Engineer: The target is a C2 domain-containing protein from Spirurina: MIYNILPLEDFPETIEEDDDDNDTISPNDKIMPTVPEGDTTCRIKLLRPELPPEIQPKNVADLHCAINVKERVEINGEKRLIQKRKTIHPEWNKDWDTGVVAGRVLQVVLLNGTTPVADATMRQQDIISKCKGENATHVWINLKPAGRILAQACHIFG

The starting binder is a nanobody: EVQLLESGGGEVQPGGSLRLSCAASGFTFSSYSMSWYRQAPGKQREWVSVISDNGNAYYAESVKGRFTISRDNAKNTLYLQMSSLRAEDTAVYYCARWKKGNPDSSADSWGQGTLVTVKP

In silico complex, binder last:
Amino acid sequence: MIYNILPLEDFPETIEEDDDDNDTISPNDKIMPTVPEGDTTCRIKLLRPELPPEIQPKNVADLHCAINVKERVEINGEKRLIQKRKTIHPEWNKDWDTGVVAGRVLQVVLLNGTTPVADATMRQQDIISKCKGENATHVWINLKPAGRILAQACHIFG
Amino acid sequence: EVQLLESGGGEVQPGGSLRLSCAASGFTFSSYSMSWYRQAPGKQREWVSVISDNGNAYYAESVKGRFTISRDNAKNTLYLQMSSLRAEDTAVYYCARWKKGNPDSSADSWGQGTLVTVKP
């Protein structure tokens, strides 16, 4: 089942990244990956959020993340982001794995209960470029409109 | 100099609607997250809503489903469409610009405010 976070009506389904054309590989290269294609795995562990007072929840224990895994595809000559897999709800401090796929985009949504408070959209490749094999690398995921999530990531080759 | 000027406040009956506007100048409007706050008499100013520079909107729980924040970058204008108004929404509403930077984004510039009164 695909959990669209559309109960979070305030988050756009389609992400028209302002610099998508600058980040996109050549149109004639492997810009339309079939999923799943990766022989390798991106392992991520979300550790904690940090939020400014305006959007800080009354009860921090109510904060959790939802992750939408999106694929960049070309339909009728137009590039789009689509979501073919259900939304992931990782627990804090627990590893979760996702296959490495060219053009894959992750949207992280920070929720207070069922209410979104911030989100980030990033290319999977940007996370992977920070990984150094099995040794976990700490990364900060900056959120909009504010806040950040501390995470660990590593790239597993099989 | 950053200037923010709110308008659209007034008196309304419970259940009514009102649209607030905030005209912005003195900065690149499209590059900043913009927010509404409100302050009821005798109470602390509270955050109401924010819209990021990419257009994603977020709301305090007390207004979710009743208020809609929006922006028009071509007109350098922030809006708050308020509906299903209640007595507890009575307050002075302030437009604010959020500073850039994470996680410490917060208001760095404020308007003068516009009064919204919801009468019984």

Where do they meet?

Analyst: The site spans strands and loops around target residues Glu50 to Ile55, Pro116 to Asp119, and Asn142 to Arg148. Binder Val50, Ser52, Tyr58 and Trp98 surround target Pro145, while the framework meets target Glu54 and Ile55. All structures and binding outcomes here are computed, not measured. Numbering is sequential along each chain and follows no antibody scheme.

Engineer: What does W98Y do in CDR3?

Analyst: It is predicted to bind far worse. Binder Trp98 lies against target Glu54, Pro145 and Ala146, bridging two loops. With tyrosine, no reliable binding arrangement emerges, perhaps because the smaller ring cannot cover the same surface.

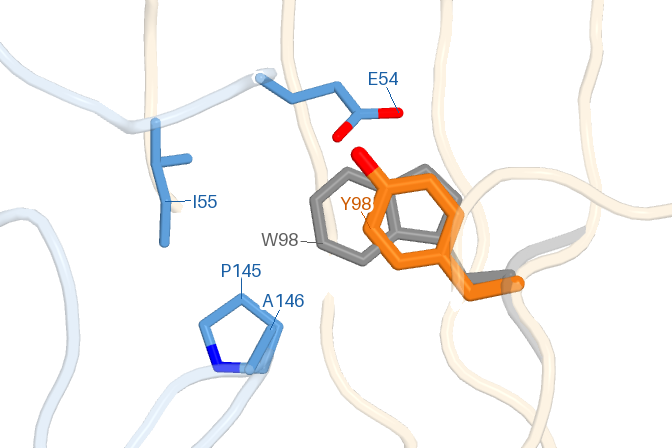
W98Y is shown with the old side chain in gray, the new one in orange, and target Glu54, Ile55, Pro145 and Ala146 in blue. The close-ups each come from a single predicted structure, whose polar contacts are dashed; the text counts only contacts that most of the models share.

Engineer: And S106D, further along that loop?

Analyst: The calculation disfavors it. Serine only grazes target Glu54, and aspartate holds no lasting contact. Binder Pro103 and Ser105 gain hydrogen bonds to target Gly147 and Glu54, respectively, so the contacts alone do not explain the decline. Repulsion between the aspartate and target Glu54 may contribute.

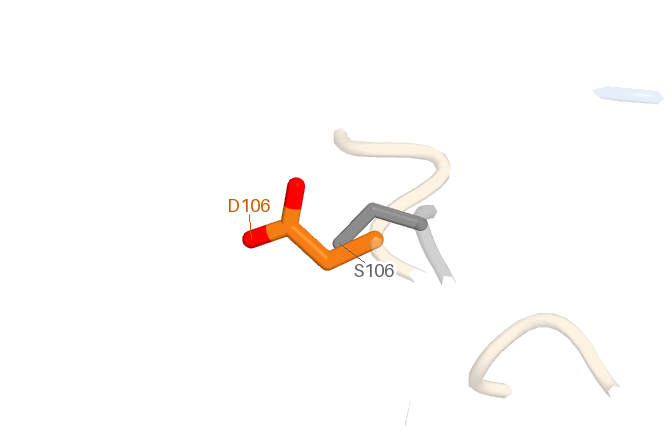
S106D is shown with no target residue near enough to draw.

Engineer: How does D104W fare, also in CDR3?

Analyst: Predicted binding is essentially unchanged. Aspartate has no consistent partner, whereas tryptophan rests against target Glu50. That added contact brings no evident benefit, and the parent sequence, the best design so far, remains the starting one.

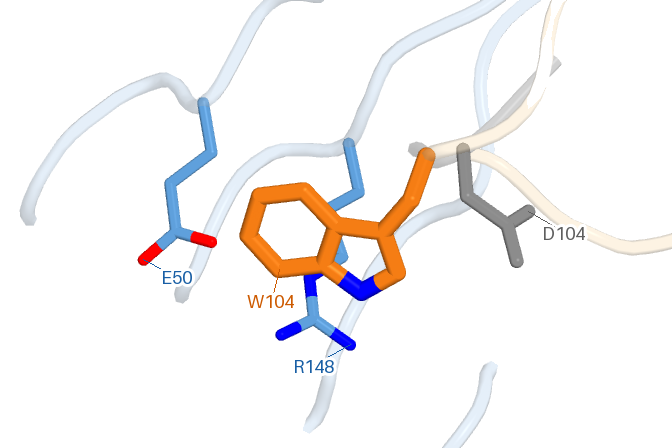
D104W appears with target Glu50 and Arg148.

Engineer: What about S105P next door?

Analyst: This mutation is strongly disfavored by the calculation. Binder Ser105 sits against target Ala146, but the proline variant cannot be placed with confidence. Proline restricts the backbone and removes its amide hydrogen, which may disturb the shape of CDR3.

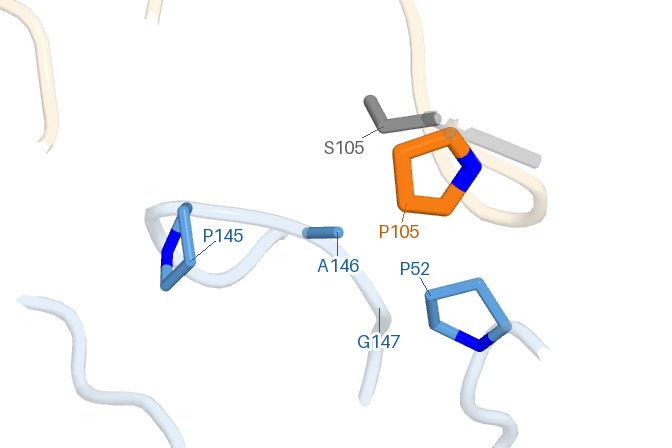
S105P is drawn with target Pro52, Pro145, Ala146 and Gly147.

Engineer: Moving to CDR2, what happens with V50Q?

Analyst: It is predicted to diminish binding sharply. Valine offers a compact nonpolar surface to the ring of target Pro145. Glutamine is longer and polar, plausibly a poor match there, and it leaves the complex without a convincing geometry.

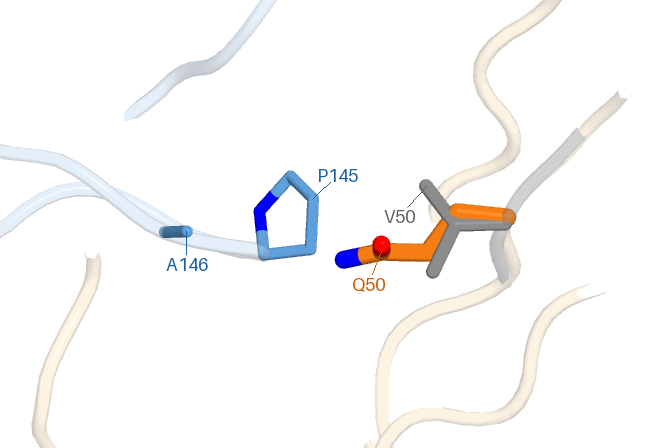
V50Q is shown beside target Pro145 and Ala146.

Engineer: And V50M at the same position?

Analyst: Methionine is also predicted to bind far worse. The valine's fit against target Pro145 gives way to an uncertain placement of the whole binder. Since methionine is nonpolar, shape or length probably matters as well as hydrophobicity.

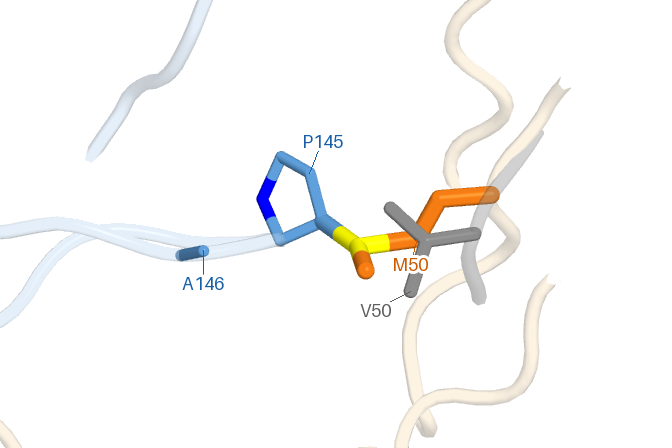
V50M appears with target Pro145 and Ala146.

Engineer: What does S33Y do in CDR1?

Analyst: The calculation disfavors it heavily. Binder Ser33 just brushes target Pro145, and the tyrosine variant has no dependable docked structure. A lightly touching side chain need not have room to grow, and the ring may crowd this target loop.

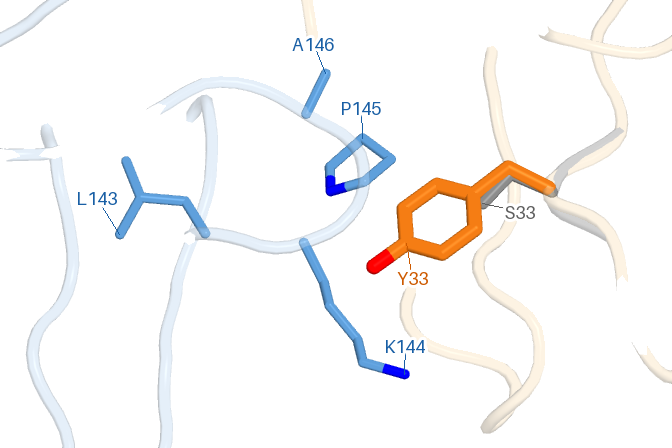
S33Y is drawn with target Leu143, Lys144, Pro145 and Ala146.

Engineer: How about Y58N in CDR2?

Analyst: It is predicted to bind worse. Tyrosine covers target Pro116, Val117, Ala118 and Pro145 and hydrogen-bonds to Asp119. Asparagine reaches only Val117, touching it and bonding to its backbone. The binder shifts, and its Lys64 loses a hydrogen bond to target Thr115.

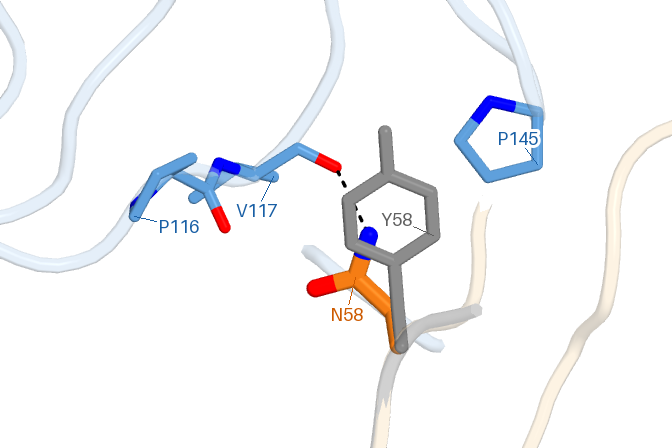
Y58N is shown with target Pro116, Val117 and Pro145.

Engineer: Back in CDR1, what comes of S33L?

Analyst: Leucine is predicted to diminish binding greatly. Serine's faint touch on target Pro145 is replaced by no trustworthy arrangement at all. Aromatic and aliphatic replacements fare alike, suggesting limited space.

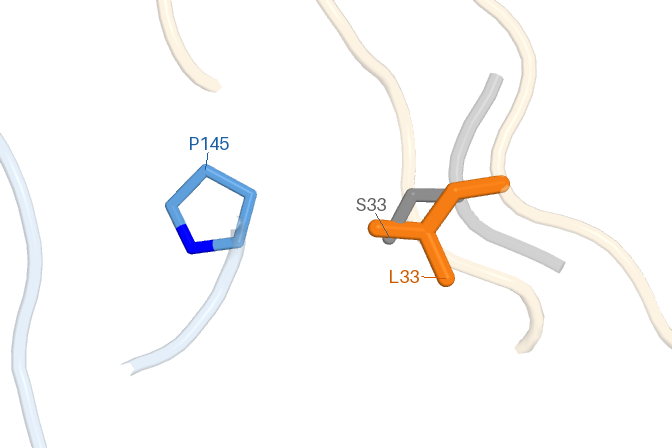
S33L appears beside target Pro145.

Engineer: What about Y58V in CDR2?

Analyst: This one is predicted to bind better, and it becomes the parent sequence. Of tyrosine's partners, valine keeps only target Val117. The binder repositions, bringing its Ser33 against target Pro145 while its Pro103 leaves target Gly147. A compact nonpolar side chain may suit Val117 and let the binder settle differently. Shrinking alone seems insufficient, given the asparagine result.

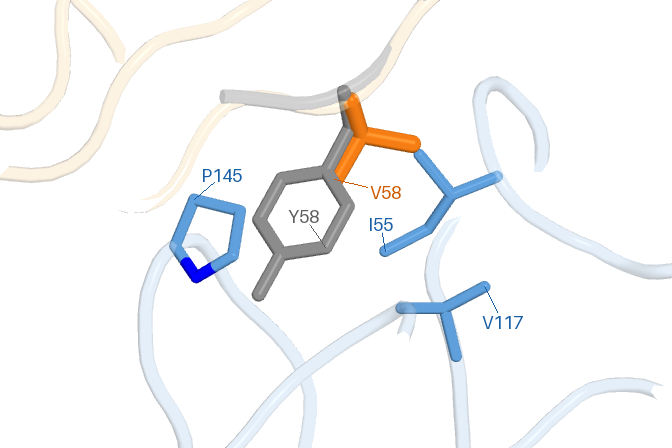
Y58V is drawn with target Ile55, Val117 and Pro145.

Engineer: On that parent sequence, what does S106E do in CDR3?

Analyst: The step is disfavored by the calculation. Serine skims target Glu54, while glutamate finds no stable partner. The binder moves, and its framework Tyr37 loses both its hydrogen bond and its packing with Glu54. Binder Pro103 trades target Glu50 for Gly147, and binder Asn54 gains a hydrogen bond to target Asp119, without making up the loss. As with aspartate, charge repulsion is a plausible cause.

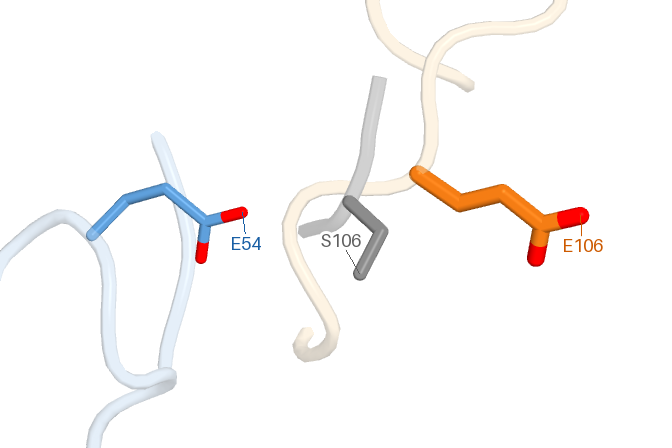
S106E is shown with target Glu54.

Engineer: And V50L in CDR2?

Analyst: It is predicted to bind much worse. Valine sits on target Pro145, whereas leucine yields no credible complex. Even one extra carbon, with the branch moved outward, appears to spoil a close fit.

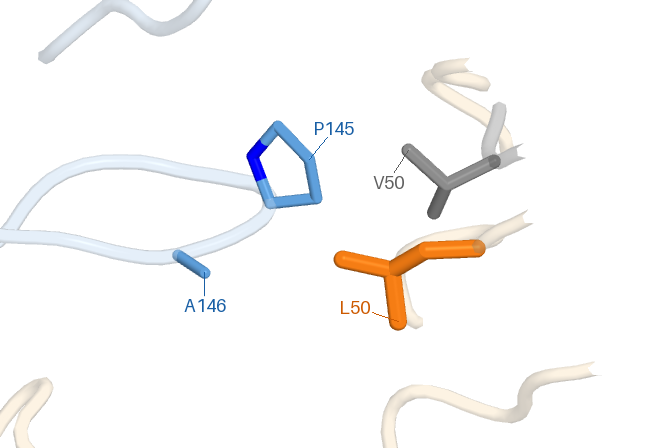
V50L appears with target Pro145 and Ala146.

Engineer: How does S52Q fare in the same CDR?

Analyst: It is predicted to boost binding, and joins Y58V in the parent sequence. Serine touches only target Pro145. Glutamine keeps that contact, lies along target Lys144, and hydrogen-bonds to both the Lys144 backbone and target Asp119. Binder Lys100 also comes against Lys144. Glutamine's reach and amide group seem to tie the target's strand and loop to a single binder residue.

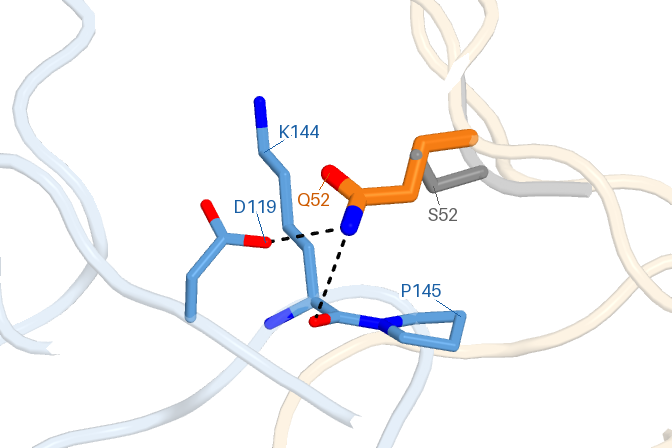
S52Q is drawn with target Asp119, Lys144 and Pro145.

Engineer: What happens with Q52I?

Analyst: The calculation strongly disfavors it, so glutamine stays. Isoleucine still touches target Lys144 and Pro145, but its side chain cannot hydrogen-bond. Backbone bonds from binder Gly101 to target Leu143 and from binder Asn102 to target Gly147 also disappear, as does binder Trp98's contact with target Ile55. The glutamine's polar bonds may help hold CDR3 in register.

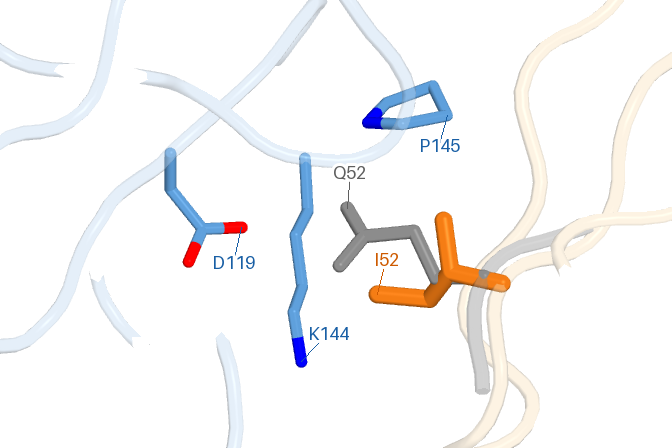
Q52I is shown with target Asp119, Lys144 and Pro145.

Engineer: What about N56D, also in CDR2?

Analyst: That variant is predicted to bind far worse. Binder Asn56 hydrogen-bonds to target Asp119 in the starting design but has no persistent contact in the parent sequence. With aspartate, the binder has no reliable placement. No lost Asn56 contact explains this, though a negative charge near Asp119 could.

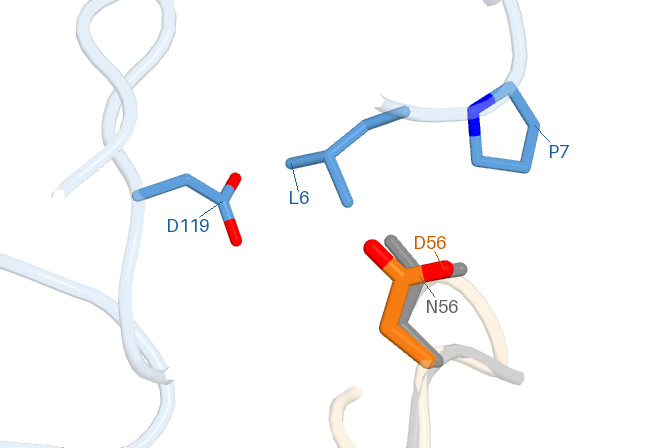
N56D appears with target Leu6, Pro7 and Asp119.

Engineer: And S106D in CDR3, now on this parent sequence?

Analyst: Here it is predicted to diminish binding severely. Binder Ser106 now rests against target Pro52, and aspartate leaves no well-defined complex. The penalty is larger than before, possibly because the mutation disrupts that contact as well as putting an acid near target Glu54.

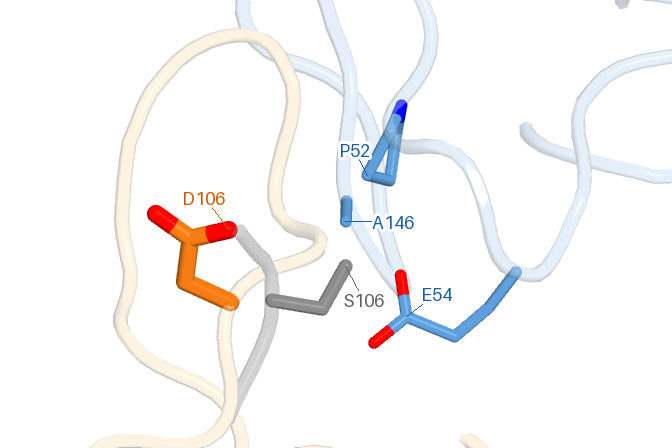
S106D is drawn with target Pro52, Glu54 and Ala146.

Engineer: Which design comes out best overall?

Analyst: S52Q+Y58V is predicted to bind far better than the start, with moderate confidence in its modelled interface. Its sequence is: EVQLLESGGGEVQPGGSLRLSCAASGFTFSSYSMSWYRQAPGKQREWVSVIQDNGNAVYAESVKGRFTISRDNAKNTLYLQMSSLRAEDTAVYYCARWKKGNPDSSADSWGQGTLVTVKP

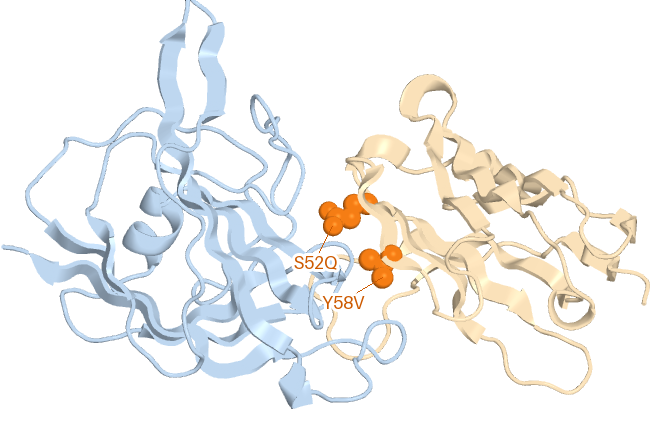
The final complex shows the target in pale blue and the binder in pale orange, with the S52Q+Y58V side chains as orange spheres.

Engineer: So what does this target want from a binder?

Analyst: The predictions favor a close fit around target Pro145, formed by the binder's small Ser33, compact Val50 and broad Trp98. They favor glutamine at binder position 52, bonding to target Asp119 and the Lys144 backbone, and a small nonpolar valine at 58 against target Val117.

Several modelled contacts support these, although no step tests them directly. Binder Tyr37 and Trp47 meet target Glu54, binder Asp53 forms a salt bridge with target Lys144, and the CDR3 backbone pairs with target Leu143 and Gly147.

On the binder, the predictions argue against bulk at 33, longer side chains at 50, isoleucine at 52, asparagine at 58, tyrosine at 98 and proline at 105. They also disfavor acidic side chains at 56 and 106, which lie near the target's own Asp119 and Glu54.